Shaping a nanobody against a DUF493 domain-containing protein

The surface covered by this nanobody combined exposed strand residues, neighboring loops and one face of a helix, with hydrophobic side chains lying among lysines and other polar groups. It belonged to a DUF493 domain-containing protein from unclassified Flavobacteriaceae. Every structure and every verdict on binding here came from prediction, and none from measurement.

Target sequence: MSLNANNDEFYSRFHEQLKKSQSWPGKYMFKFILKSNHTDINKLKDFFKKFKKKISIRSSSKENYISITITVSLISSQDVILTYKKVSKIKGIIMI

Starting nanobody: EVQLVESGGGLVQTGGSLRLSCTASGSISSFNAMGWYRQVPGTQYELVAGIGSNGNILYEDSVKGRFTISRDNAKNTLYLQMNSLKPEDTGMYYCAGYRRYSDDASWGQGTQVTVSS

Folding the sequences together gives this model.
């Protein structure tokens, strides 16, 4: 069994739901959870650094998590899918 | 592969108008969504206006009522009509878009808009 085939099917279904859930072009709110680690946070921030955006970061001392919310205007739902595919390569990231 | 080429930039006084054009080397109708971004050098890219294949339009708040995005599939051209220009509209303007099943957006090389006070 290929994990790539399963990932492709997941992203295809997610993309169809994303098209139905809001208008495009539009603003989208990415939500990420990371374990407390400055390097992983910087990698995520660097990915979005070229685009005008709003970033909100919250820490949880109880669970050692950092919650990151990034809001950005995008011309297409394809921007979201491609972003998730690229960001998913960051170790320890949880995408909500 | 489709190339996007912008034109129509220039120097204009405050209150003036410009019409930007973005010409596609292939069929513009193959794009699911297109838009205009701008960047002042050393700053972040800002989506100024976007248009979907179904005609949905998004404008950045600071340009609403002054800028109009449109596209003409027969001419393979995306337009941005810019009226009542202000010095803060100065920047490099880029056309960008997504074709169906493309991994990345297509981007033009940009056209400079300079608004003098």
């Amino acid at each position: 069994m290929s994990l790539n085939a399963n990932n492709d099917e997941f992203y295809s279904r997610f993309h169809e739901q994303l098209k139905k859930s809001q208008s495009w072009p539009g603003k989208y709110m990415f939500k990420f959870i990371l374990k407390s680690n400055h390097t992983d946070i910087n990698k995520l921030k660097d990915f979005f650094k070229k685009f005008k955006k709003k970033i909100s970061i919250r820490s949880s001392s109880k669970e050692n998590y950092i919650s990151i919310t990034i809001t950005v205007s995008l011309i297409s739902s394809q921007d979201v899918i491609l972003t998730y595919k690229k960001v998913s390569k960051i170790k320890g990231i949880i995408m909500i | 592969e489709v190339q996007l080429v912008e034109s129509g930039g220039g120097l204009v006084q405050t209150g003036g108008s410009l019409r930007l054009s973005c010409t596609a080397s292939g069929s513009i109708s193959s794009f699911n969504a297109m838009g205009w971004y701008r960047q002042v050098p050393g700053t972040q890219y800002e989506l100024v206006a976007g248009i979907g294949s179904n005609g949905n339009i998004l404008y950045e708040d600071s340009v609403k009522g002054r800028f109009t995005i449109s596209r003409d599939n027969a001419k393979n051209t995306l337009y941005l009509q810019m009226n009542s220009l202000k010095p803060e509209d100065t920047g490099m303007y880029y056309c960008a878009g997504y074709r169906r099943y493309s991994d990345d957006a297509s981007w033009g090389q940009g056209t400079q808009v300079t608004v003098s006070s």

Residues are numbered sequentially along each chain, not by an antibody scheme. In the starting model, the binder's framework residues Q44, Y45 and E46 lay along target residues K49 to K52. L58 in CDR2 rested on target P25 and G26, while Y98 in CDR3 reached target I75, S76 and the helix bearing Q78, D79 and L82. Each candidate was made from the running best and compared with it.

The first candidate, G50T/R100Y, underperformed the starting design in silico by a wide margin. Binder G50 had only grazed target P25 and I75, and R100 had no stable partner. The variant could not be placed reliably on the target. Threonine may have crowded a spot where glycine left room, but the two mutations could not be judged separately.

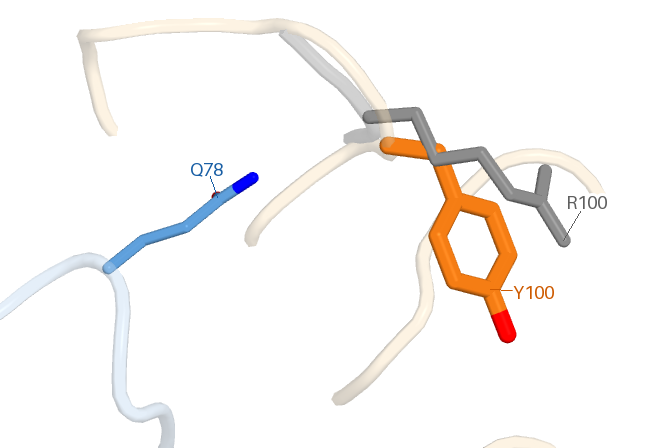
R100Y is shown with target Q78, with the old side chain in gray, the new one in orange and the target in blue. The close-ups each come from a single predicted structure, whose polar contacts are dashed; the discussion ignores those that don't recur across predictions.

I51M/Y98V was computed to be unfavorable. Binder residue 51 brushed target P25 both before and after. Y98 had lain against target I75, S76, Q78, D79 and L82 and hydrogen-bonded to D79, whereas the short valine reached only I75 and Q78. That lost coverage was the likelier cause, although a cost from methionine could not be excluded.

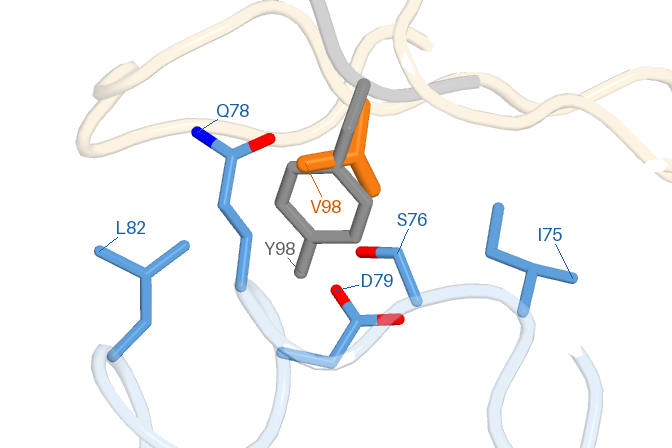
Y98V is shown with target I75, S76, Q78, D79 and L82.

L58Y, in CDR2, outperformed the starting design in silico and became the running best. Tyrosine kept leucine's contacts with target P25 and G26 and extended to S73, where it both packed and formed a hydrogen bond. A flat ring suits a proline and the exposed backbone of a glycine, and a hydroxyl suits a serine, so this side chain probably served both parts of the patch.

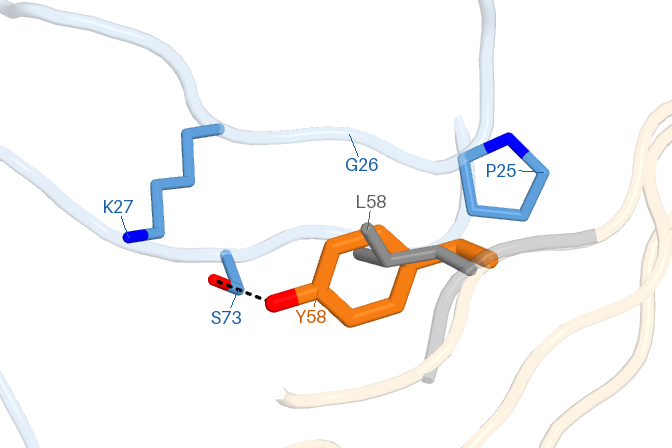
L58Y is shown with target P25, G26, K27 and S73.

With Y58 carried forward, G52R was expected to hurt greatly. The CDR2 glycine had made glancing contact with target W24 and P25, and arginine packed against both. The added contact did not explain the decline. Perhaps a large side chain strained the fit, or the loop needed the backbone freedom of glycine.

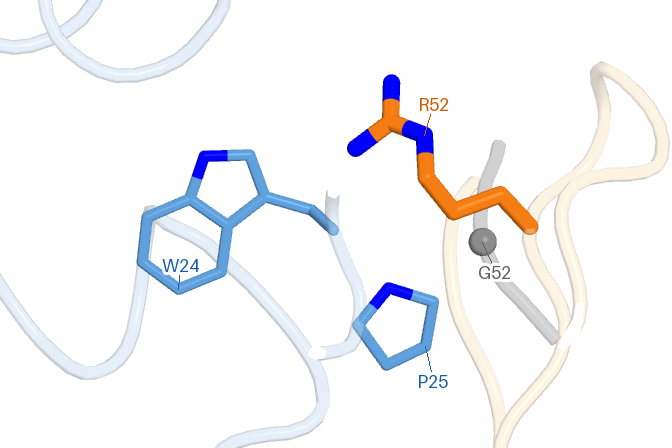
G52R is shown beside target W24 and P25.

N56D, also in CDR2, was computed to be about neutral and was not kept. Asparagine and aspartate both skimmed target S23, W24 and P25, which suggested that this position was too loosely engaged for the new charge to matter. Binder Y98 also lost its packing on target I75, with no evident net cost.

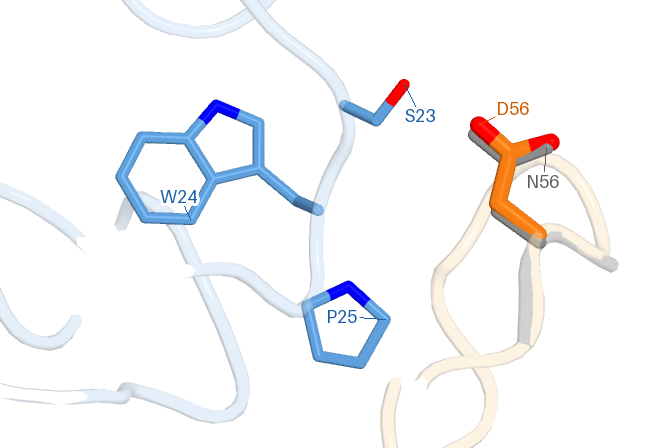
N56D is shown with target S23, W24 and P25.

The CDR3 pair D103E/D104Y was expected to help, and it joined Y58 in the running best. Both aspartates had hardly reached the target helix, D103 near Q78 and L82, and D104 near L82. E103 now hydrogen-bonded through its backbone to target Q78, leaned on L82 and formed a salt bridge with K85, while Y104 also packed against L82. The longer side chains plausibly covered this hydrophobic residue better, but neither mutation could be credited alone.

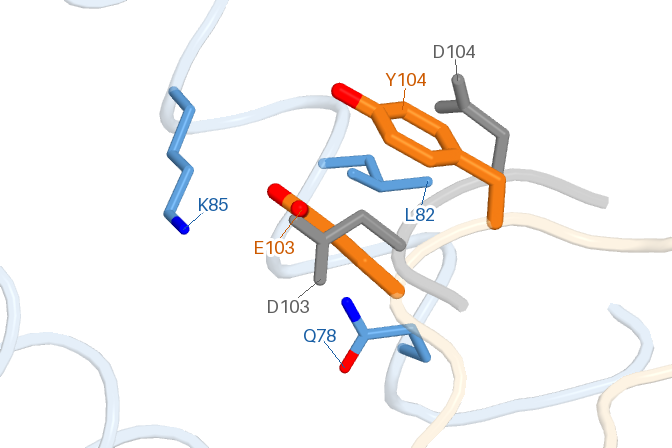
D103E/D104Y is shown with target Q78, L82 and K85.

G35F, in CDR1, was computed to be strongly unfavorable. The glycine had been in slight contact with target I75, and with phenylalanine no dependable arrangement of the complex emerged. The ring probably took up space that the target needed in order to approach.

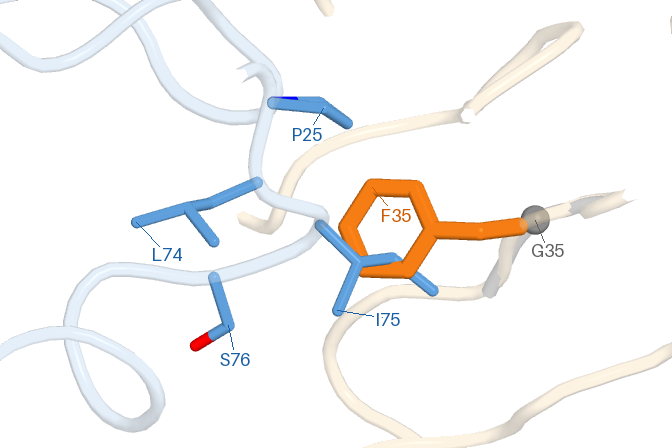
G35F is laid onto the earlier design's pose, with target P25, L74, I75 and S76.

Y58K underperformed the running best in silico. Lysine still lay on target P25 and G26 but gave up both the packing and the hydrogen bond at S73. Its contacts thus matched those of the original leucine, supporting the idea that tyrosine's advantage came from engaging the serine.

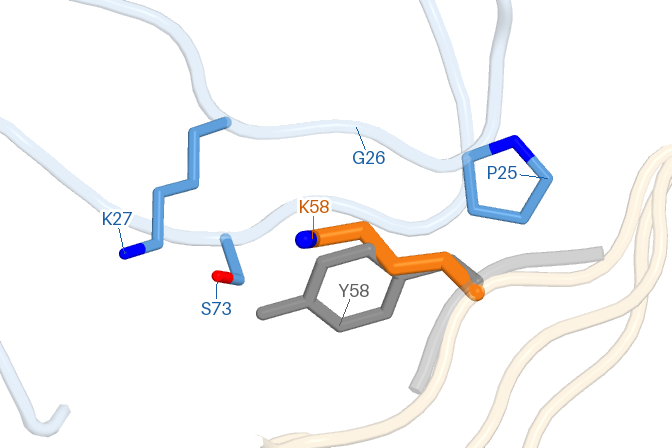
Y58K is shown with target P25, G26, K27 and S73.

Y98F, which removed only a hydroxyl from CDR3, was expected to hurt. The ring still covered target I75, S76, Q78 and D79 and even added L82, but the hydrogen bond to D79 disappeared. Binder E103 also lost its backbone bond to target Q78. The hydroxyl therefore seemed to be a polar anchor that might also help seat the rest of the loop.

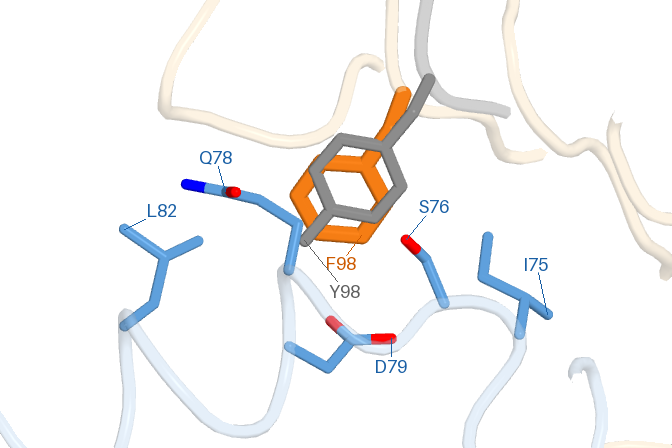
Y98F is shown with target I75, S76, Q78, D79 and L82.

For G52Q/Y98G, the computed effect was highly unfavorable. The candidate added a side chain where binder G52 had just met target W24 and P25, and it removed the tyrosine that spanned target I75, S76, Q78 and D79. No trustworthy model of the complex resulted. Given the earlier changes at these positions, either mutation could have contributed.

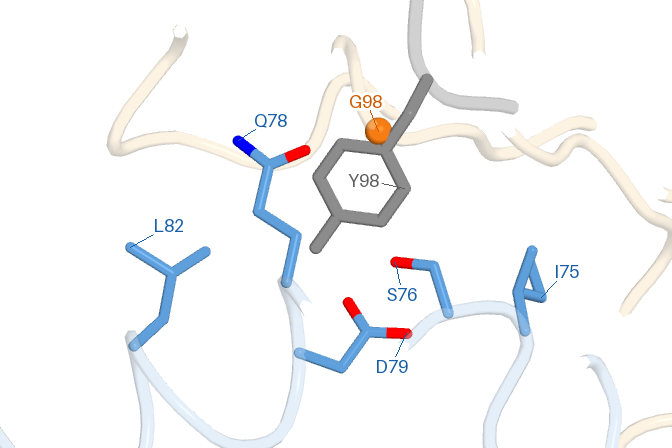
Y98G is shown with target I75, S76, Q78, D79 and L82.

G50F/I51F, in CDR2, underperformed severely in silico. Both original binder residues had lightly touched target P25, and the variant's position on the target was too uncertain to read contacts from. Two adjacent rings may have crowded the interface or disturbed the nanobody's own packing. As with threonine earlier, the replacement of G50 was not tested alone.

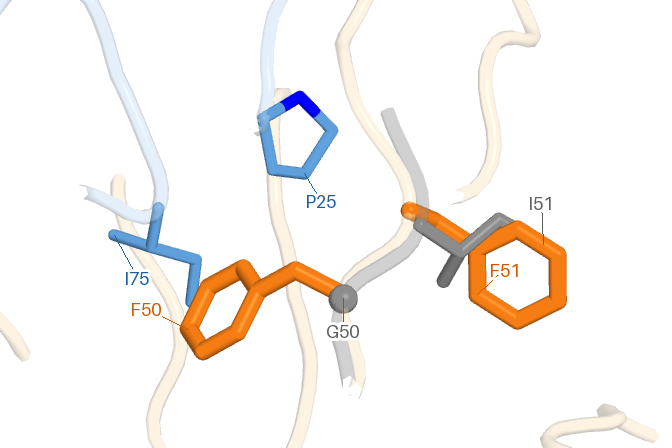
G50F/I51F is laid onto the earlier design's pose, with target P25 and I75.

G52Y/Y98F was expected to hurt a great deal. Y52 packed on target W24 and P25, which glycine had only brushed, and hydrogen-bonded to S77. F98 kept the ring contacts but lost the bond to target D79. Elsewhere, target Q78 gained hydrogen bonds from binder N32 and the backbones of R99 and S102 while losing the one from E103, and binder Y104 came off target L82. The new bonds apparently did not make up for the disturbed fit. Since Y98F alone had cost less, the side chain at position 52 probably added to the damage.

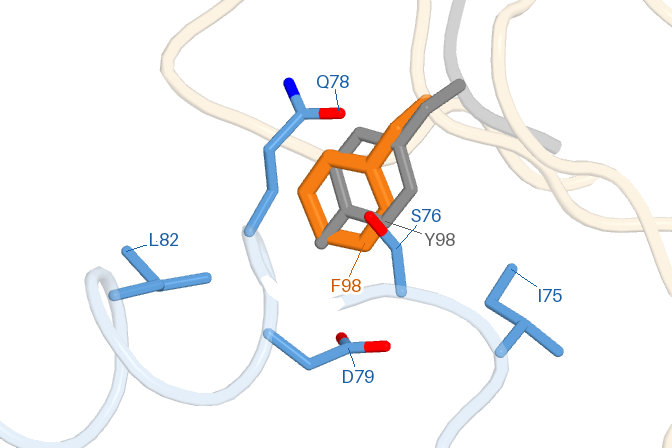
Y98F is drawn among target I75, S76, Q78, D79 and L82.

A96P, at the base of CDR3, performed about level with the running best in silico and was set aside. Alanine and proline each made marginal contact with target I75. The backbone there seemed able to accept proline's rigid ring without gaining from it.

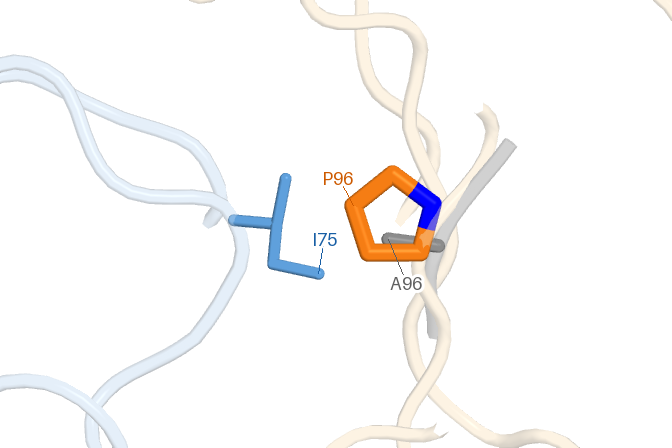
A96P is shown beside target I75.

Y58S/Y104E was computed to be very unfavorable. Serine kept only target P25, giving up G26 and S73 along with the hydrogen bond. Glutamate scarcely reached target L82, where tyrosine had packed, and binder E103 lost its backbone bond to target Q78. Trading rings for a small side chain and a charged one likely weakened two patches at once, in unknown proportions.

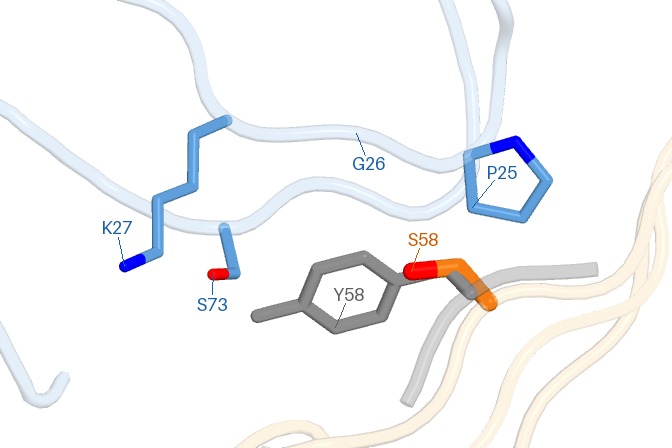
Y58S is shown with target P25, G26, K27 and S73.

E103Q was expected to make little difference, so glutamate stayed. Glutamine preserved the backbone hydrogen bond to target Q78 but lost the packing on L82 and the salt bridge with K85. Those two contacts, attractive as they looked in the model, appeared to be dispensable.

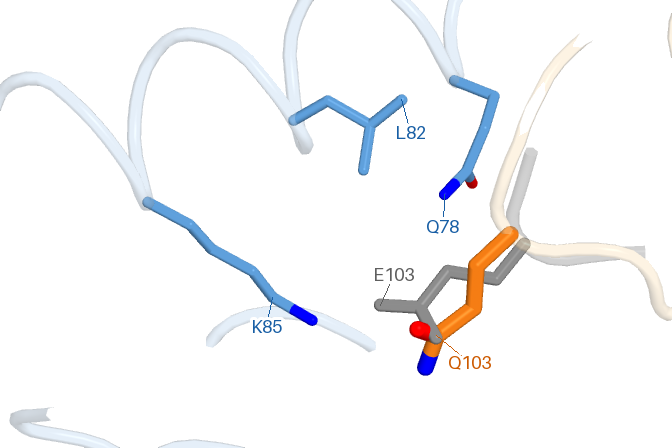
E103Q is shown with target Q78, L82 and K85.

In silico, the CDR1 mutation A33W underperformed by a large margin. Alanine had sat just within reach of target I75 and S76, and tryptophan left the prediction without a convincing placement. As at binder position 35, light contact probably marked a tight space with no room for a ring.

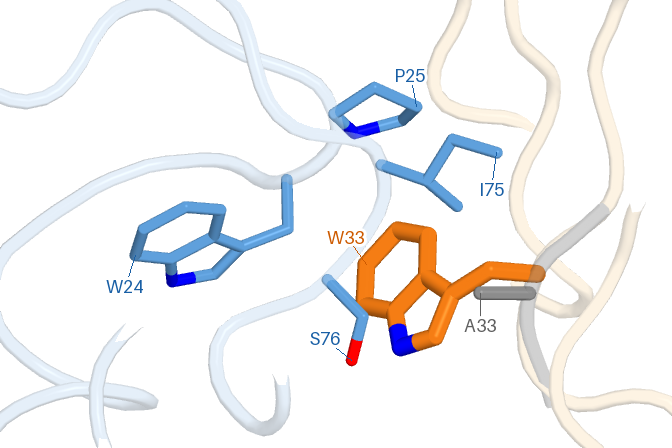
A33W is shown with target W24, P25, I75 and S76.

E103L was computed to be unfavorable. Leucine only grazed target Q78 and L82, and it lacked both the salt bridge to K85 and the backbone bond to Q78. Glutamine had kept that bond and been tolerated, so its loss was the more plausible cause. A side chain can influence where its own backbone sits, and a long polar one seemed to place it best here.

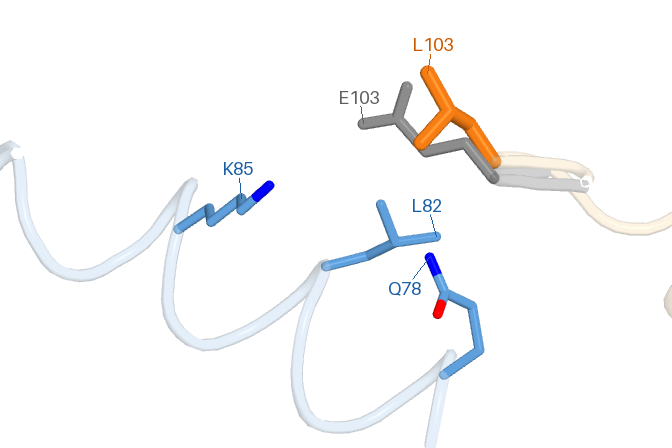
E103L is shown with target Q78, L82 and K85.

The best design overall carried L58Y/D103E/D104Y. It far outperformed the start in silico, although its interface was predicted with only moderate confidence.

Final nanobody: EVQLVESGGGLVQTGGSLRLSCTASGSISSFNAMGWYRQVPGTQYELVAGIGSNGNIYYEDSVKGRFTISRDNAKNTLYLQMNSLKPEDTGMYYCAGYRRYSEYASWGQGTQVTVSS

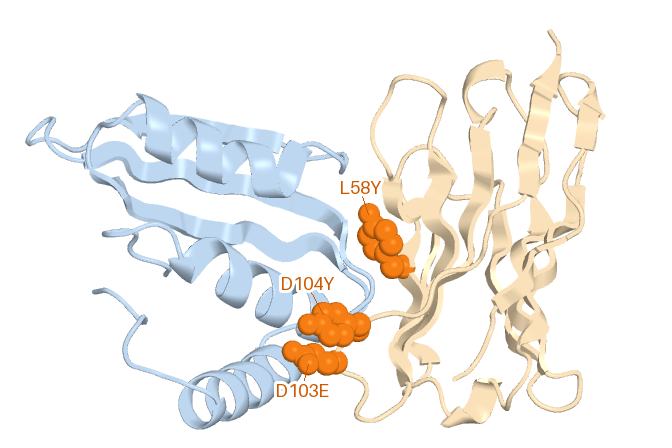
The whole final complex is shown with the target in pale blue, the binder in pale orange and the side chains that differ from the start as orange spheres.

Against this target, the predictions favored tyrosines at binder positions 58 and 98, each pairing ring packing with a hydrogen bond, to target S73 and D79 respectively. Along the target helix, they favored a long polar residue at binder position 103, glutamate or glutamine, with its backbone bonded to target Q78, alongside a tyrosine at 104 against target L82. The framework supplied the rest of the modelled interface, though it was never varied: binder Y37 and Q44 to E46 held the target's K49 to K52 segment, L47 lay on target S73 and L74, and D61 paired with target K27.

The predictions disfavored replacing the anchoring tyrosines, even with phenylalanine at 98, and putting leucine at 103. They strongly disfavored bulk at binder A33, G35 and G52, and probably at G50. The preferred binder kept those positions small and gained contact through side chains that had room to reach along the target's surface.